The target is UPF0102 protein DCM51_00045 from an Actinomycetes bacterium: MVPTPSHLLLGRWGEDLAASQLAALGWTILARQWRCPQGEADLIARDVDTGDLVVCEVKTRSSTRFGSPLEAITPQRMRRLQCVAYEWMRRFGHHGPVRIDAMAIIAPHDGSAVTIEHRRGLQ

The starting binder is a nanobody, numbered sequentially along its chain: QVQLQESGGGLVQAGDSLRLSCAASGRTLSLFSMGWFRQAPGKEREFVAGINWSGGKTHYADFVKGRFTISRDNVKNTVYLQMNSLKPEDTAVYYCAALPINIQTFSAEFVAYWGQGTQVTVSS

The two are predicted to dock like this:
């Protein structure tokens, strides 16, 4: 069996996979790991179909033993992501609609199929 | 943004073995399902073997009949095709291919990145 990424690298691998998934949809990846005084966003992209500026939170785990990765996104985290999105818009002059998405990735330790759930519009 | 380079092809006799390698640069192959395809002169490119992101599941075209084995080493960013009991009918250019991670069907139309190909010639 080819080694699965260690827990130290699983988050980075998951973000790479998420970016690849969005790019395959034709979305433009505008930034990765973007930091500002209000917080950090895993991915910032433009949805090709709607034109929305999307901040996509990526959660990666090896199982659903502790619930869905999407259940870990708290209202406080949502508010911070919204603030990050508005800072992006202010800094780079984007004035269109903003959306917060989440991408939950399960990469099983046994190397079976990866589960990817892309939830659009968390608010 | 993924570059794939095959090696290991050549001229061999029927019954011989060859091992093809496919090295990748740009991005880790663990983000992809991987496959080998082949194309004989005057024919369409056809599926040979496929392997999921981790190496835990493999797929083979019917004509392989247990003679070929696909494997991957995600640490070395490399995919292999071990070809045993080669026949003249196996003569073709062999291509490494990267496909979406959760691909259900290994079809050429879904390939995201192709390698340059390596010639395998099996003489009788």
């Amino acid at each position: 069996m080819v080694p699965t990424p260690s827990h130290l690298l699983l988050g980075r691998w998951g973000e790479d996979l998420a970016a690849s998934q969005l790019a395959a949809l034709g979305w433009t990846i505008l930034a990765r790991q973007w930091r500002c005084p209000q917080g950090e966003a895993d991915l910032i992209a433009r949805d090709v179909d709607t034109g929305d500026l999307v901040v996509c939170e990526v959660k990666t785990r090896s199982s659903t033993r502790f619930g869905s990765p999407l259940e870990a996104i708290t209202p406080q985290r949502m508010r911070r992501l919204q603030c990050v999105a508005y800072e992006w818009m202010r800094r780079f002059g984007h004035h269109g609609p903003v959306r917060i998405d989440a991408m939950a990735i399960i990469a099983p330790h046994d190397g079976s199929a990866v589960t990817i759930e892309h939830r659009r519009g968390l608010q | 943004q993924v570059q794939l380079q095959e090696s290991g092809g050549g001229l061999v006799q029927a019954g011989d073995s060859l091992r093809l390698s496919c090295a990748a640069s740009g991005r880790t192959l663990s983000l992809f399902s991987m496959g080998w395809f082949r194309q004989a002169p005057g024919k369409e490119r056809e599926f040979v073997a496929g392997i999921n992101w981790s190496g835990g599941k493999t797929h083979y075209a019917d004509f392989v009949k247990g003679r070929f084995t696909i494997s991957r080493d995600n640490v070395k960013n490399t995919v292999y095709l071990q070809m045993n009991s080669l026949k003249p009918e196996d003569t073709a250019v062999y291509y490494c291919a990267a496909l979406p991670i959760n691909i259900q069907t290994f079809s050429a139309e879904f390939v995201a990145y192709w390698g340059q190909g390596t010639q395998v010639t099996v003489s009788s």

All structures and binding outcomes here are computed predictions, with no laboratory measurements behind them.

Round 1 makes Leu31Gly in CDR1 and Ser54Gln in CDR2, and the variant is predicted to bind much more weakly than the starting design. Binder Leu31 originally rests against target Trp13, Asp16 and Leu17, while Ser54 hydrogen-bonds to the backbones of target Val2 and Gly111. The variant cannot be placed reliably on the target. Glycine removes a hydrophobic side chain and glutamine may crowd a close approach, so either could be responsible.

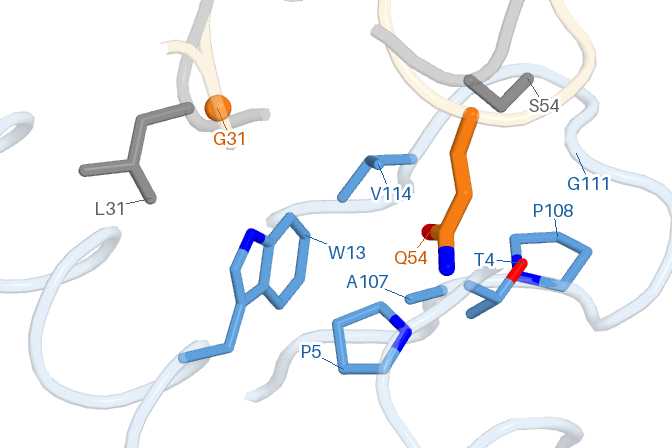
Leu31Gly and Ser54Gln overlaid on the earlier pose, with old side chains gray, new ones orange and target residues, including Trp13 and Gly111, blue. Throughout, dashed lines are the polar contacts of just the one model drawn; the text goes by what most predictions agree on, which may be fewer bonds.

Round 2 pairs Ser30Tyr with Leu31Phe in CDR1, giving a far poorer predicted binder. In the incumbent, still the starting design, Ser30 hydrogen-bonds to target Trp13, which binder Leu31 also touches. No dependable complex emerges. Two aromatic rings may be too bulky against this target helix, though their effects cannot be separated.

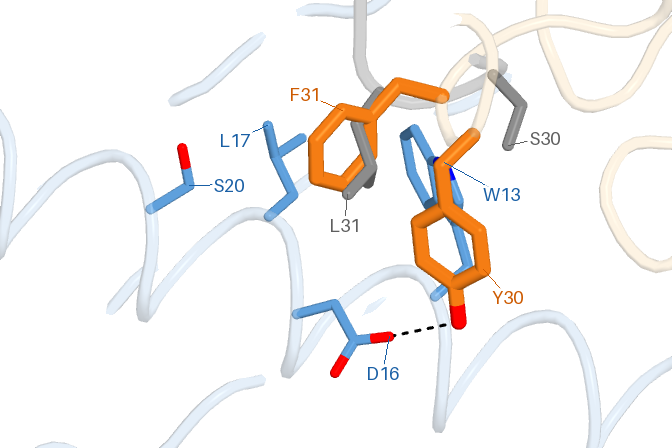
Ser30Tyr and Leu31Phe beside target Trp13, Asp16, Leu17 and Ser20.

In round 3, Ser30Tyr with Asn102Glu in CDR3 is predicted to diminish binding sharply. Binder Asn102 normally hydrogen-bonds to the backbone of target Val114, in a strand. Glutamate is longer and lacks the amide's hydrogen-bond donor, but the variant's placement is uncertain, and the tyrosine could equally be the cause.

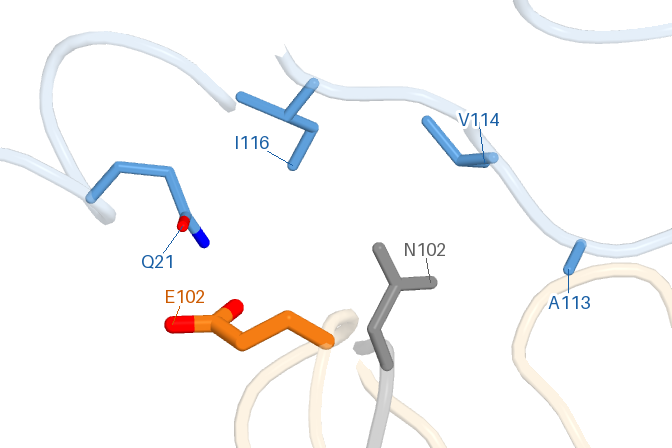
Asn102Glu overlaid on the earlier pose, near target Ala113, Val114 and Ile116.

Round 4 combines Ser30Tyr with Asn102Asp, and predicted binding is much weaker. The model settles on no clear arrangement, leaving the bonds to target Trp13 and Val114 in doubt. Aspartate matches asparagine in size, so extra length at 102 cannot explain both results. Negative charge and the shared tyrosine remain suspects.

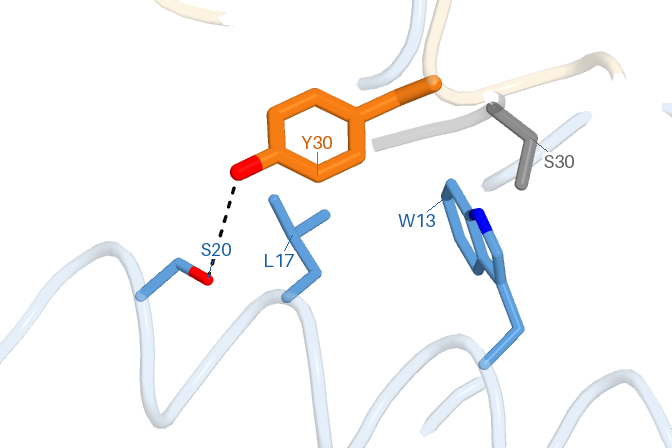
Ser30Tyr with target Trp13, Leu17 and Ser20.

Round 5 tests Ser30Asn alone and yields a far poorer predicted binder. Serine's hydrogen bond to target Trp13 gives way to an ill-defined complex, although asparagine can also form hydrogen bonds. The site probably needs the short reach of serine's hydroxyl, which would also fit the tyrosine results.

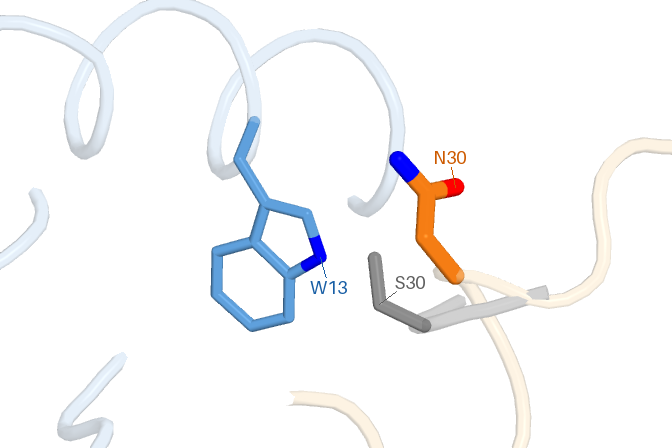
Ser30Asn next to target Trp13.

Round 6 introduces Ser33Ala in CDR1, which is predicted to diminish binding greatly. Ser33 has no lasting contact with the target, yet the alanine variant finds no convincing position on it. The contacts do not explain this result.

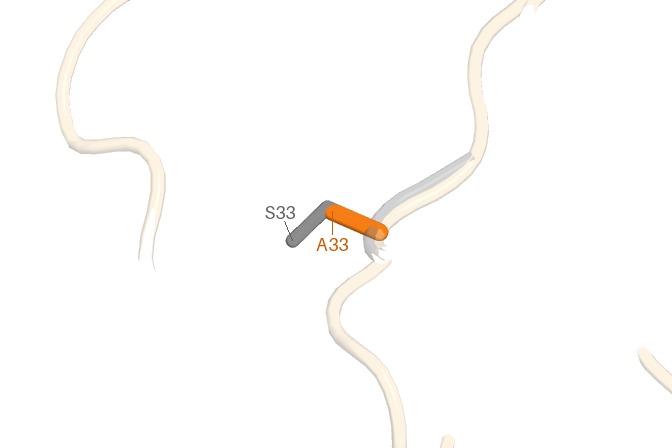
Ser33Ala overlaid on the earlier pose, with no target residue close enough to draw.

In round 7, Gly56Ser in CDR2 and Thr105Asn in CDR3 give a better predicted binder, which becomes the incumbent. Gly56 only grazes target Gly111, whereas serine sits against that loop residue and hydrogen-bonds to its backbone. Position 105 makes no steady contact in either form, so serine is the likelier contributor, though it is not tested alone. Elsewhere, binder Arg27 loses its hydrogen bond to target Ser20, and binder Ile101 its contact with target Val114.

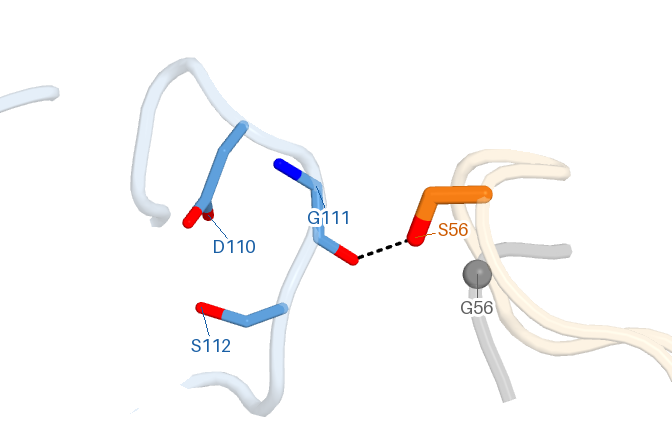
Gly56Ser beside target Asp110, Gly111 and Ser112.

Round 8 brings Arg27Lys in CDR1 and Phe106Tyr in CDR3. The variant is predicted to bind more tightly, and both substitutions are carried forward. Lysine, like arginine, just brushes target Ser20, and neither ring at 106 engages the target steadily. Binder Ile101 regains its packing against target Val114, suggesting an indirect adjustment that cannot be assigned to either substitution.

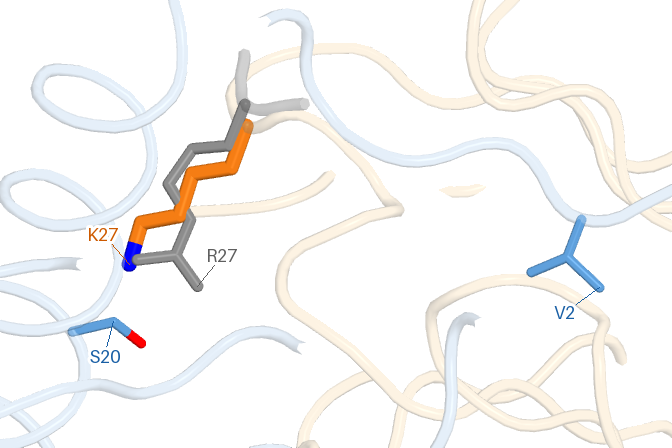
Arg27Lys with target Val2 and Ser20.

Round 9 joins Leu31Ser to Lys57Arg in CDR2, producing a much poorer predicted binder. Leu31 lies against target Trp13, Asp16 and Leu17 in the incumbent, while Lys57 has no regular partner. The variant has no trustworthy bound structure. Putting a small polar group against tryptophan and leucine is the more plausible cause, since it would leave their hydrophobic surface uncovered.

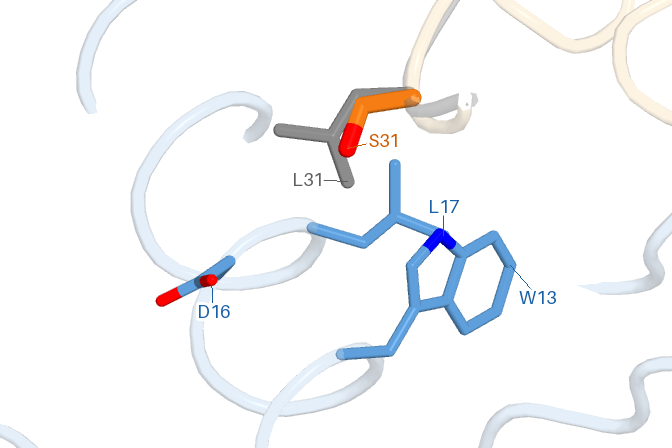
Leu31Ser overlaid on the earlier pose, facing target Trp13, Asp16 and Leu17.

In round 10, Ser56Asp is predicted to diminish binding severely. Aspartate keeps serine's packing and hydrogen bond at target Gly111. Binder Ser30 even gains a backbone hydrogen bond to target Trp13, and binder Asn102 gains packing against target Val114, so the contacts do not account for the loss. Repulsion from nearby target Asp110, or the cost of stripping water from a carboxylate, may be at work.

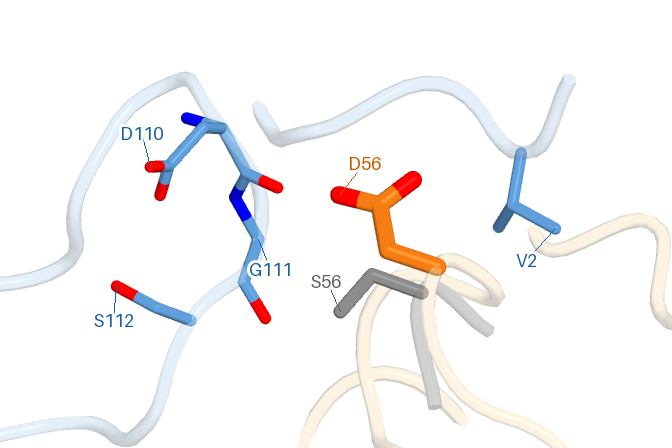
Ser56Asp near target Asp110, Gly111 and Ser112.

Round 11 makes Leu31Ile, which is predicted to boost binding and joins the incumbent. Isoleucine covers the same target residues as leucine, Trp13, Asp16 and Leu17, and the backbone of neighbouring binder Ser30 gains a hydrogen bond to target Trp13. Branching closer to the main chain may seat CDR1 better while preserving the side chain's size and hydrophobicity.

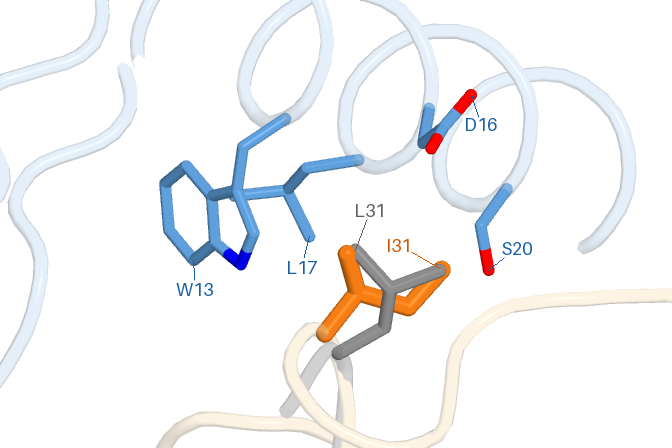
Leu31Ile with target Trp13, Asp16, Leu17 and Ser20.

Round 12 applies Ser33Ala to this incumbent, and predicted binding is about the same, so serine stays. Neither residue holds a contact with the target. The same substitution is very costly in round 6, which suggests that its effect depends on the surrounding sequence.

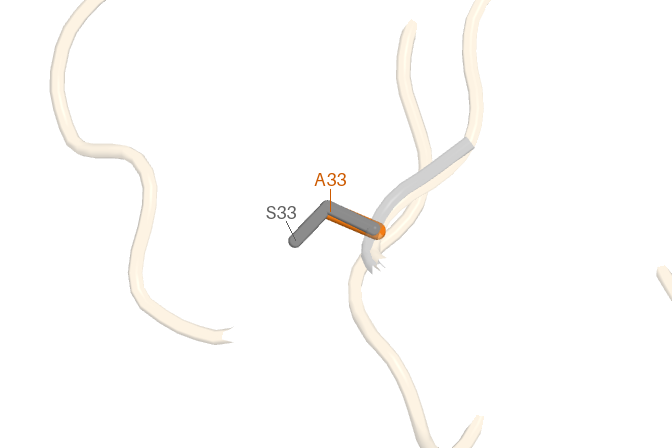
Ser33Ala, with no target residue within drawing distance.

Round 13 tries Lys27Arg with Ser107Arg in CDR3, leaving predicted binding essentially unchanged and the incumbent in place. Lys27 now has no stable contact, whereas arginine there approaches the likewise positive target Arg32. Any repulsion seems small or offset. Binder position 107 has no steady partner before or after.

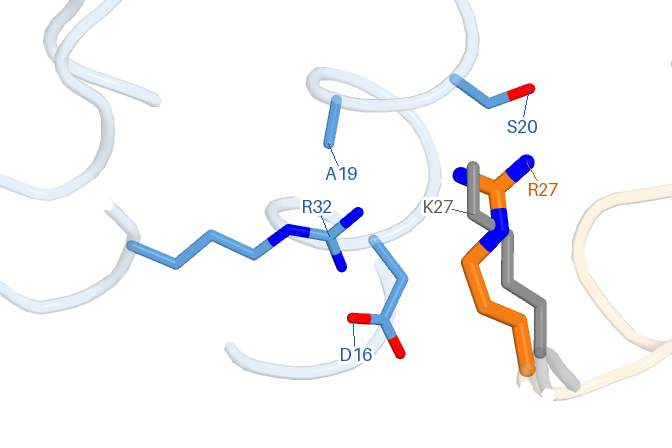
Lys27Arg with target Asp16, Ser20 and Arg32.

In round 14, Lys57Arg alone gives a comparable predicted binder and is not kept. Neither positive side chain engages the target consistently. This points further to Leu31Ser as the problem in round 9, although the incumbent has changed since then.

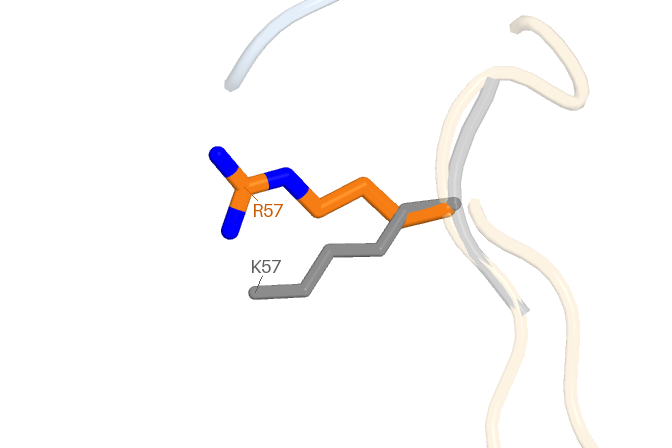
Lys57Arg, with no target residue near enough to show.

Round 15 combines Lys27Arg and Lys57Arg, and the variant is predicted to bind about as tightly as the incumbent. Binder Arg27 again comes near target Arg32, while position 57 remains unengaged. Both lysines stay, though either basic residue appears acceptable.

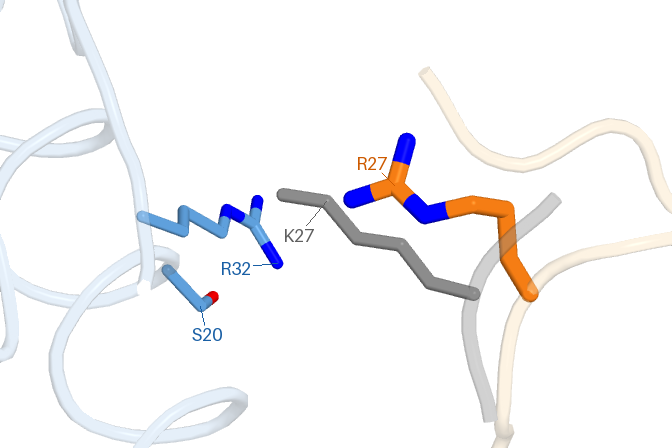
Lys27Arg beside target Ser20 and Arg32.

Round 16 couples Lys27Arg with Glu109Ser in CDR3, with no appreciable change in predicted binding, and neither is adopted. The approach to target Arg32 recurs. Neither glutamate nor serine at binder position 109 has a persistent target contact, which may be why removing the charge matters little.

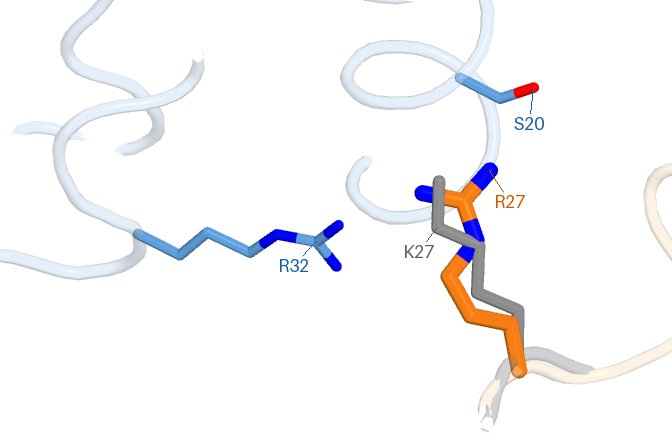
Lys27Arg shown with target Ser20 and Arg32.

Round 17 makes Ile103Thr and Ser107Arg, both in CDR3. Predicted binding holds level, and the incumbent stands. Neither position touches the target steadily in either design, so the added polarity and charge probably fall outside the interface.

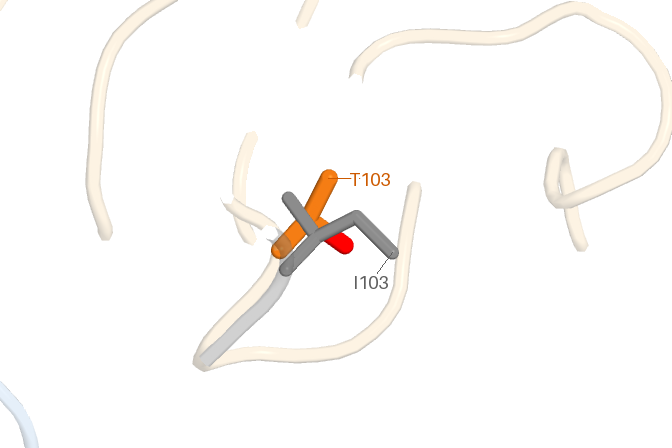
Ile103Thr, with no target residue close enough to include.

In round 18, Trp53Val in CDR2 gives a far poorer predicted binder. Binder Trp53 nestles among target Trp13, Ala107, Gly111 and Val114 and hydrogen-bonds to the backbones of Gly111 and Ser112. With valine, no reliable complex is found. Though hydrophobic, valine is presumably too small to bridge the target's helix, strands and loop as the broad indole ring does.

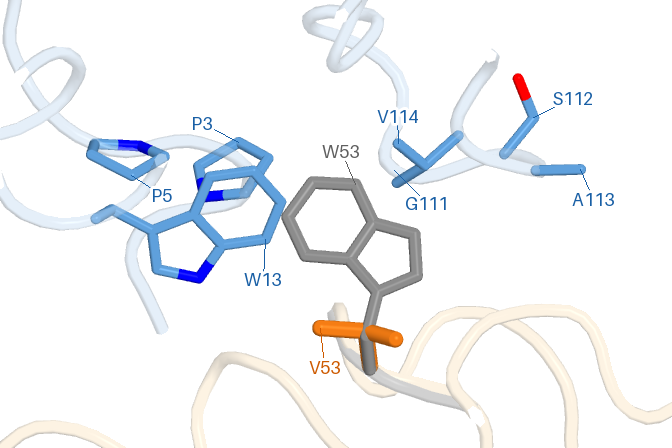
Trp53Val overlaid on the earlier pose, near target Trp13, Gly111, Ser112 and Val114.

The best design overall is the incumbent from round 11, which carries Arg27Lys, Leu31Ile, Gly56Ser, Thr105Asn and Phe106Tyr. It is a far better predicted binder than the start, with a confidently modelled interface: QVQLQESGGGLVQAGDSLRLSCAASGKTLSIFSMGWFRQAPGKEREFVAGINWSGSKTHYADFVKGRFTISRDNVKNTVYLQMNSLKPEDTAVYYCAALPINIQNYSAEFVAYWGQGTQVTVSS

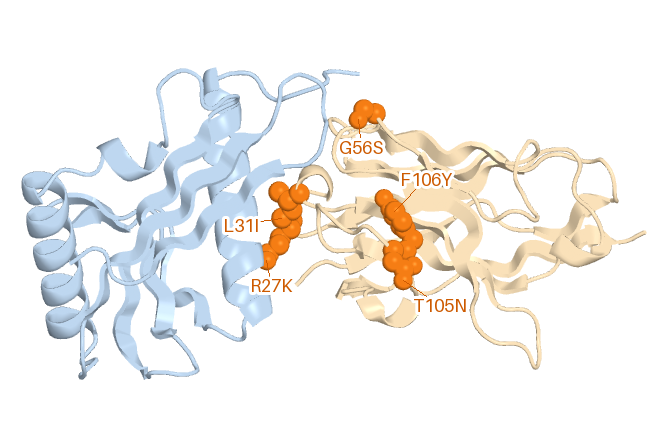
The whole final complex, with the target pale blue, the binder pale orange and side chains that differ from the start as orange spheres.

The predictions favor a binder that covers the hydrophobic surface around target Trp13, Leu17 and Val114 while hydrogen-bonding to the adjoining backbone. Against the helix, that means a small serine at binder position 30 and a medium aliphatic residue at 31, preferably isoleucine, with Thr28 resting on target Asp16. In CDR2 they favor a large tryptophan at 53, flanked by small, neutral, polar residues (Asn52, Ser54 and Ser56) that bond to the backbone of target Gly111. In CDR3, Ile101 supplies further hydrophobic packing and Asn102 bonds to the backbone of target Val114, though neither is varied alone.

The predictions argue against enlarging binder position 30, shrinking 53 or placing a negative charge at 56. Less certainly, because the evidence comes from paired substitutions, they disfavor tiny, polar or aromatic residues at 31, glutamine at 54 and acids at 102. Binder positions 57, 103, 107 and 109 appear to tolerate the substitutions tried, but offer no predicted gain.